# Side-chain changes in a minibinder against an ABC transporter ATPase

The target was an ABC transporter ATPase from a Flammeovirgaceae bacterium, possibly a single domain of it.

Target sequence: MYVQLDKISGNARCWIYTLENVNRNVSEEINKFLTKLCENWMTHGQPVKASYKIYNDSYIILFAEKSISGCSIDDTNRSIREKLNDLSIGIMPNSKIGIFNDEKIVYYDRLSLINKLKEREILNTDKMINTTVQTKDEYDKKWIVEINKSWLVNFIK

Starting binder: NRITREDVEAVLKELVELIIANKGSPQYEELKEEFNDLFDLLQEAGDDPEELKKIRQEVMDIIDSQ

This is the structural model for those sequences.
Amino acid sequence: MYVQLDKISGNARCWIYTLENVNRNVSEEINKFLTKLCENWMTHGQPVKASYKIYNDSYIILFAEKSISGCSIDDTNRSIREKLNDLSIGIMPNSKIGIFNDEKIVYYDRLSLINKLKEREILNTDKMINTTVQTKDEYDKKWIVEINKSWLVNFIK
Amino acid sequence: NRITREDVEAVLKELVELIIANKGSPQYEELKEEFNDLFDLLQEAGDDPEELKKIRQEVMDIIDSQ
């Protein structure tokens, strides 16, 4: 059951997909697809209150208010992957960390990012996307953080 | 500015926390694969590969018990 994002519970669980090669011509198709996915979302034969966010044409965040079965989220994951493939949109591994450089998001492996911090090519006040958020409340509060407010602070000397 | 053994260990520690937090999600297996790939680097550089293999298994048992 699709609900507006501001109507979903703060306890709603979230799942994050990092997108690659997004073309703006497909944004309307992605919105229609995700709305319908949320409208039809069921777990254990029960409707799920669900919503989504498309952030910066770079991330899809799904939100659901109930405990989602492993089979239900696996089916949802397959549907998203198939739709994105039909649109020629790749999915990056969540191991890639997005860092803001001016208004663009640049992606790094964790070790590459640590090396950039040691070389001071990335600063502790630079902002990162925090894909570790697990709930709507965490998304609202912690989606964008400065590196010095993250676990990476220990690599800044 | 060279990546150290301590850097790899710190990333592995963060990955354990992420894996536990992602139980029941599609990302769970992806994160475990990343952990194992990175741990392989530690094992290749380690002085005691059998002890590291034991440590890896103990960590995986803890993760799976959550």

All structures and binding outcomes here were estimated by computation, and none was measured.

## Gly21, Val26 and Ala30

With glycine in place of the binder's Ala21, valine in place of Pro26 and alanine in place of Glu30, predicted affinity did not depart from that of the template (the best design so far, here the starting one). Gly21 made a backbone hydrogen bond to the target's Arg13, and Val26 extended a loop contact with target Asn77 to Arg81. Ala30 gave up glutamate's hold on target Pro93 and Asn94, and binder Glu34 lost its salt bridge to target Arg110. Gains and losses may have cancelled.

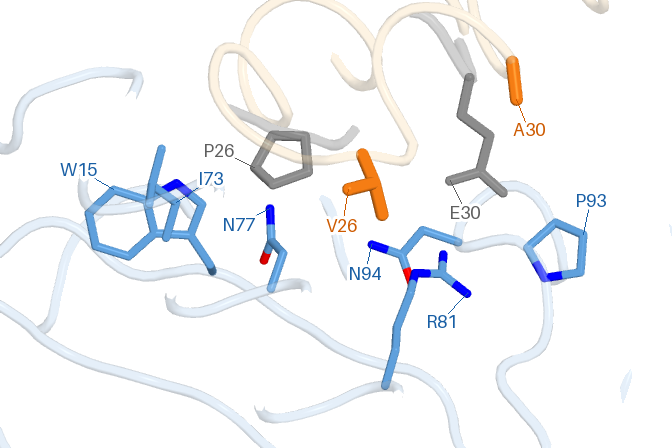
Valine in place of Pro26 and alanine in place of Glu30, with old side chains gray, new ones orange and target residues, including Asn77, Arg81, Pro93 and Asn94, blue. In every panel, a dashed line is a polar contact in that particular model; a bond that most other predictions lack is treated as absent in the text.

## Asp30

Relative to the template, aspartate in place of Glu30 gave an equivalent predicted binder. The shorter acid, in the second helix, still lay against the target's Pro93 but lost the hydrogen bond to the Asn94 backbone, which therefore seemed dispensable.

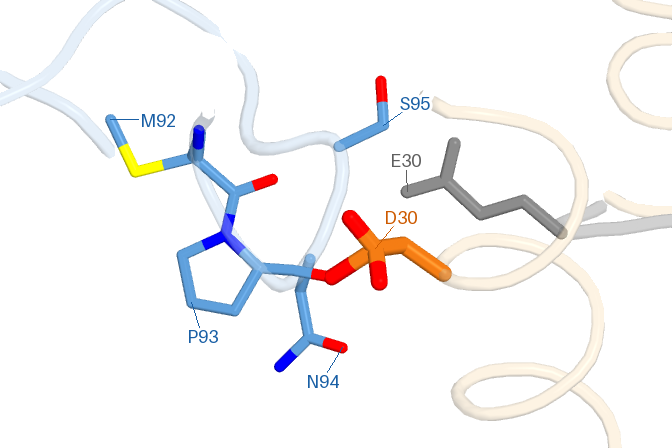
Aspartate in place of Glu30, beside target Pro93 and Asn94.

## Tyr1 and Tyr11

The design with tyrosine in place of both Asn1 and Val11 performed far worse than the template in prediction. No reliable complex emerged. Asn1 had hydrogen-bonded to the backbone of target Lys118, while Val11, in the first helix, had nestled against target Arg110 and Trp151. A ring may have crowded that space, although either change could have been responsible.

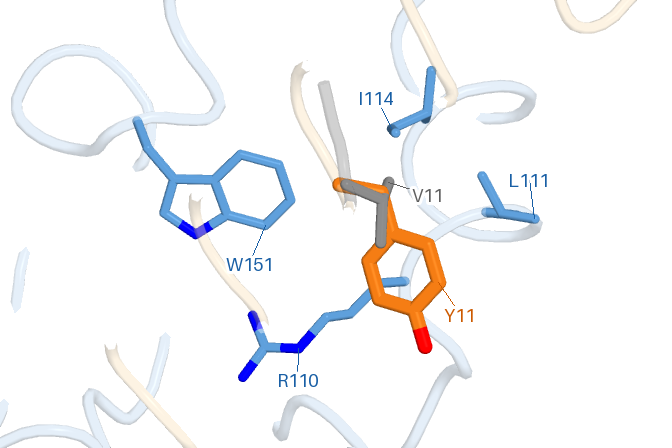
Tyrosine in place of Val11, near target Arg110 and Trp151.

## Val21 and Ala34

Valine in place of Ala21 and alanine in place of Glu34 brought a steep decline in predicted affinity. The binder could not be placed with confidence. Ala21 had only grazed the target, whereas Glu34 had touched its Ser95 and paired with its Arg110. Removing the acid was a plausible cause, though that pairing had lapsed earlier without overall cost.

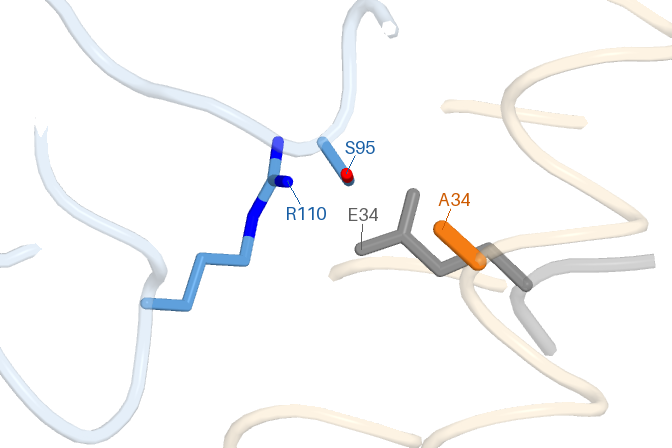
Alanine in place of Glu34, with target Ser95 and Arg110.

## Phe7

Phenylalanine in place of Asp7 made a much poorer predicted binder than the template. Asp7, in the first helix, had formed a salt bridge with target Lys118 while resting against Phe155. The bulky, uncharged ring could not form that bridge, which may explain why no dependable pose was found.

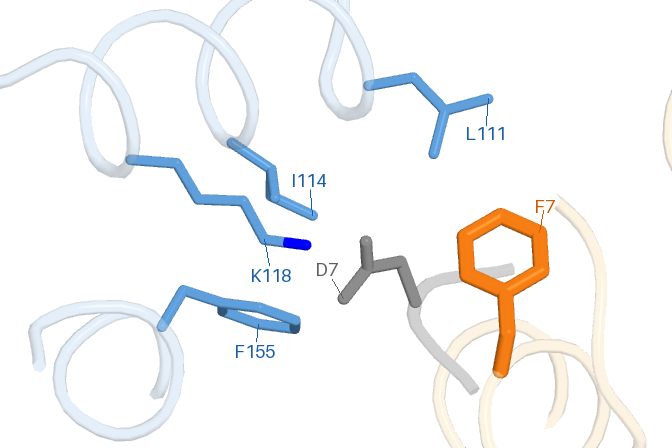
Phenylalanine in place of Asp7, laid onto the earlier pose near target Lys118 and Phe155.

## Ser10, His27 and Met30

With serine in place of Ala10, histidine in place of Gln27 and methionine in place of Glu30, the design was predicted to perform far worse than the template. Its placement was uncertain. The original residues had met the target's Phe155, Ile16 backbone and Pro93–Asn94 loop, respectively, and the loss could not be assigned among them.

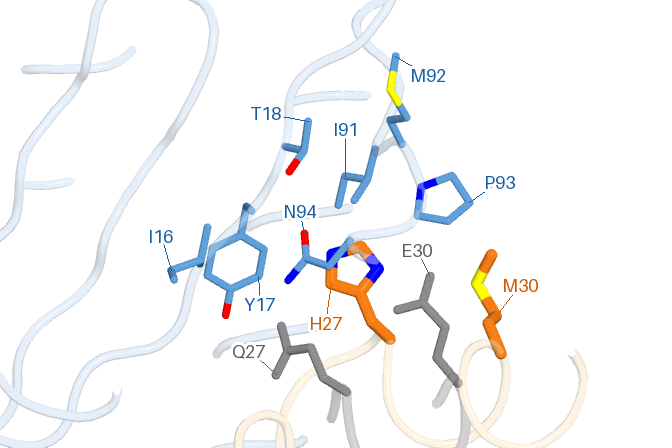
Histidine in place of Gln27 and methionine in place of Glu30, near target Ile16, Pro93 and Asn94.

## Phe11, Lys30 and Phe34

Phenylalanine in place of both Val11 and Glu34, with lysine in place of Glu30, sharply lowered predicted affinity. No credible complex remained. Two rings had replaced side chains that met target Arg110, and two negative charges were gone. Crowding or altered charge could each have contributed.

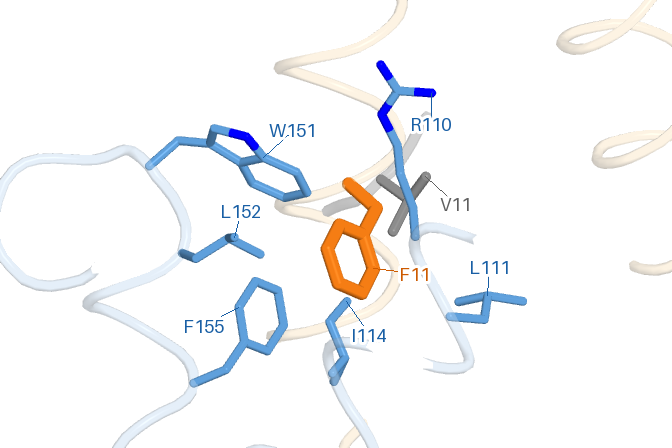
Phenylalanine in place of Val11, laid onto the earlier pose near target Arg110, Leu111 and Trp151.

## Pro10, Asp34 and Ile38

Proline in place of Ala10, aspartate in place of Glu34 and isoleucine in place of Leu38 yielded a far poorer predicted binder. The pose was unreliable. Proline lacks the backbone hydrogen that helices depend on and may have distorted the first helix beside target Phe155, but the other changes also altered side chains that had met target Arg110 and Leu111.

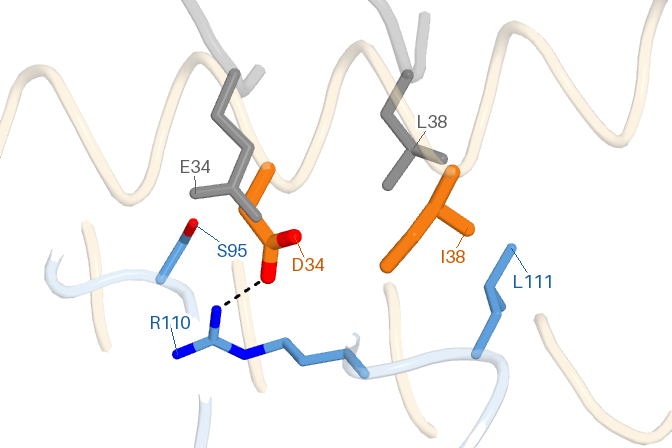
Aspartate in place of Glu34 and isoleucine in place of Leu38, with target Ser95, Arg110 and Leu111.

## His30 and Asp34

The design with histidine in place of Glu30 and aspartate in place of Glu34 performed worse than the template in prediction. His30 found no lasting partner. Asp34 hydrogen-bonded to target Ser95 but no longer paired with Arg110, probably because it was one carbon shorter. Either loss may have mattered.

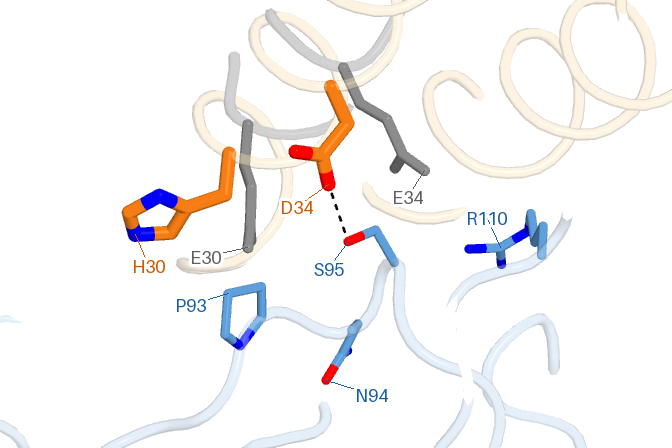
Histidine in place of Glu30 and aspartate in place of Glu34, near target Pro93, Ser95 and Arg110.

## Glu7

Predicted affinity declined with glutamate in place of Asp7. The salt bridge to target Lys118 and the contact with Phe155 both survived, and hydrogen bonds appeared elsewhere. The contacts did not explain the decline, but charge alone was evidently insufficient here.

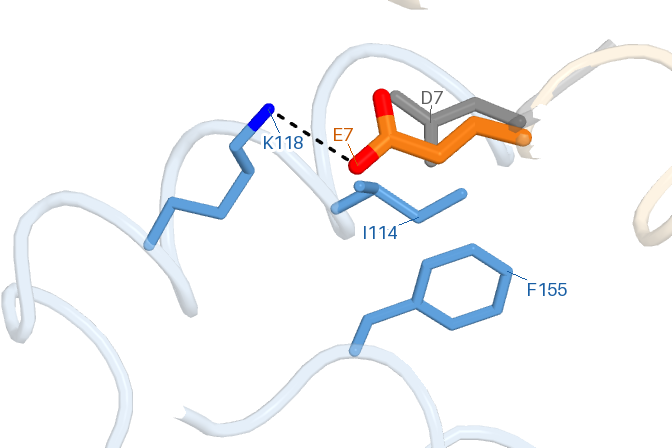
Glutamate in place of Asp7, beside target Lys118 and Phe155.

## Arg4

Arginine in place of Thr4 left the binder equivalent to the template in prediction. Threonine had scarcely reached target Lys118, and arginine brought a like charge close to it, perhaps tolerated because both side chains are flexible. The binder's first helix gained packing, while its Glu34 again lost target Arg110.

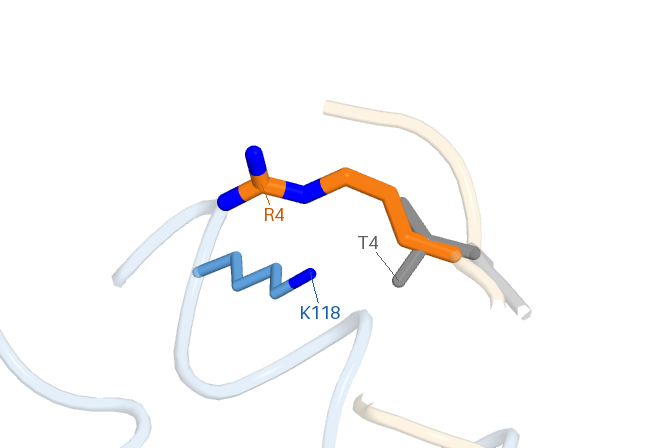
Arginine in place of Thr4, near target Lys118.

## Ile8, Tyr31 and Asp38

With isoleucine in place of Val8, tyrosine in place of Leu31 and aspartate in place of Leu38, the design was predicted to perform far better than the template. Ile8 settled against target Leu111, which valine had only brushed. Tyr31 reached target Ser95, where leucine had made no stable contact, and Asp38 stayed against Leu111. Binder Arg2 also gained hydrogen bonds to target Asn115 and Lys118. The larger side chains at 8 and 31 may have filled gaps, though no change was tested alone. All three were carried into the new template.

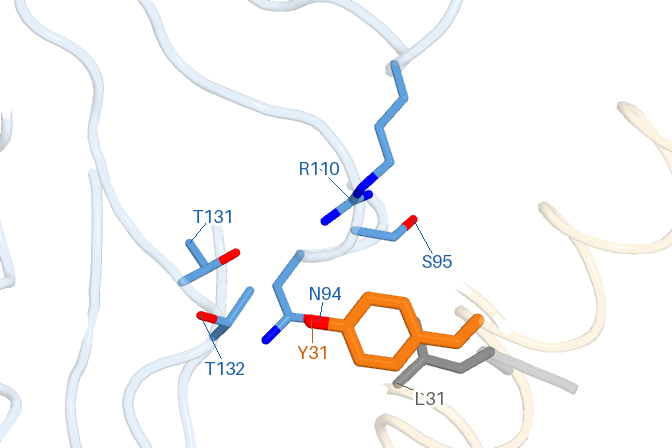
Tyrosine in place of Leu31, near target Asn94, Ser95 and Arg110.

## His27

Histidine in place of Gln27 improved predicted affinity over the template. At the start of the second helix, it preserved glutamine's hydrogen bond to the target's Ile16 backbone and its contact with Asn94, and added packing against Trp15 and Ile16. A flat ring able to donate a hydrogen bond apparently suited this strand. Its earlier appearance in a poorer design probably reflected the accompanying changes or the older template. His27 was kept.

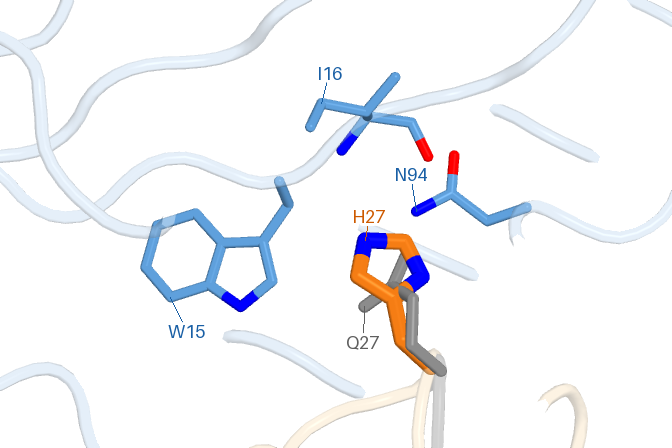
Histidine in place of Gln27, with target Trp15, Ile16 and Asn94.

## Asn7

Relative to the template, asparagine in place of Asp7 made a much poorer predicted binder. The amide still touched target Phe155 but offered Lys118 only a hydrogen bond instead of a salt bridge, and binder Arg2 lost its hydrogen bonds to target Asn115 and Lys118. Together with the phenylalanine and glutamate results, this suggested that both charge and short length mattered.

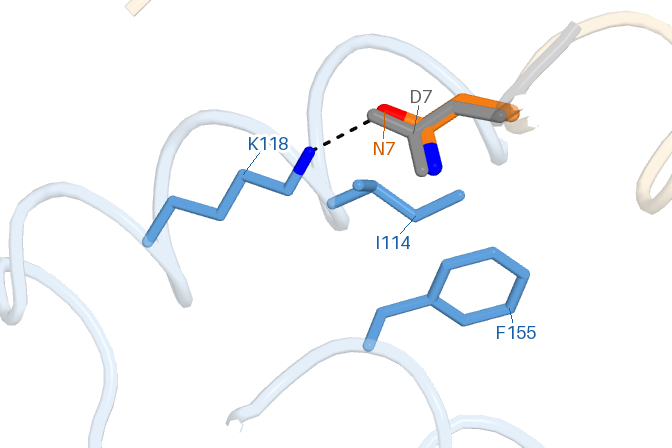
Asparagine in place of Asp7, beside target Lys118 and Phe155.

## Asp30 and Lys49

The design with aspartate in place of Glu30 and lysine in place of Pro49 performed better than the template in prediction. Asp30 surrendered a salt bridge that glutamate made with target Arg81 in this template, held on to Pro93 and Asn94, and added a backbone hydrogen bond to Ser95. Position 49, in the third helix, had no consistent target contact before or after. Since Asp30 alone had been neutral earlier, the gain could have come from its new surroundings or indirectly from Lys49. Both were carried forward.

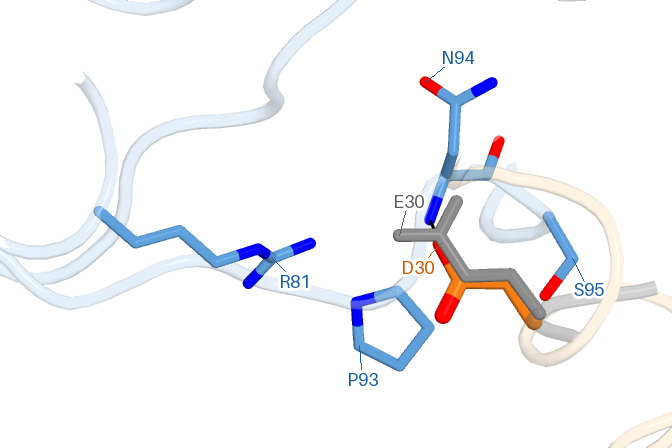
Aspartate in place of Glu30, with target Arg81, Pro93, Asn94 and Ser95.

## Val3

Valine in place of Ile3 caused a large decline in predicted affinity. Ile3, in the opening loop, had lain against Leu111, Ile114 and Asn115 on a target helix. Valine, one carbon smaller, made no persistent contact, and the binder adopted a different pose, suggesting that isoleucine had served as an anchor.

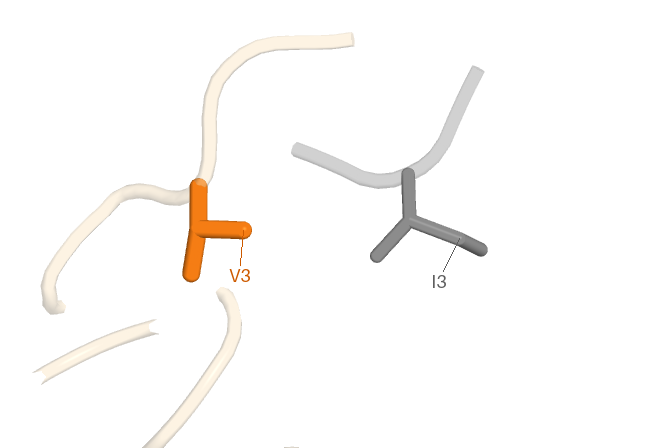
Valine in place of Ile3, with the old binder laid onto the new pose and no target residue near enough to be drawn.

## What the predictions favored

The best design combined Ile8, His27, Asp30, Tyr31, Asp38 and Lys49. It had a confidently modelled interface and was predicted to bind far better than the starting design.

Final binder: NRITREDIEAVLKELVELIIANKGSPHYEDYKEEFNDDFDLLQEAGDDKEELKKIRQEVMDIIDSQ

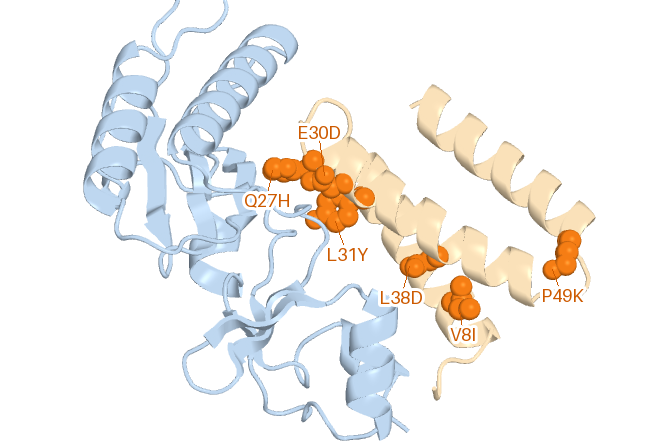
The final complex, with the target pale blue, the binder pale orange and side chains that differ from the start as orange spheres.

Along the target helix running from Arg110 to Lys118, the predictions favored isoleucine at binder position 3 for nonpolar packing and a short acid at 7 to pair with Lys118. At the target's Trp15–Ile16 strand, they favored histidine at 27, which both packed and hydrogen-bonded. Ile8 and Asp38 against target Leu111, and Tyr31 against Ser95, were favored only as a group. Position 30 accepted either acid beside target Pro93 and Asn94.

The predictions argued most clearly against shortening Ile3 and against lengthening or neutralizing Asp7. More tentatively, because those changes never came alone, they favored keeping Ala10 against target Phe155, avoiding aromatic rings in place of Val11, and retaining a long acid at 34 within reach of target Arg110.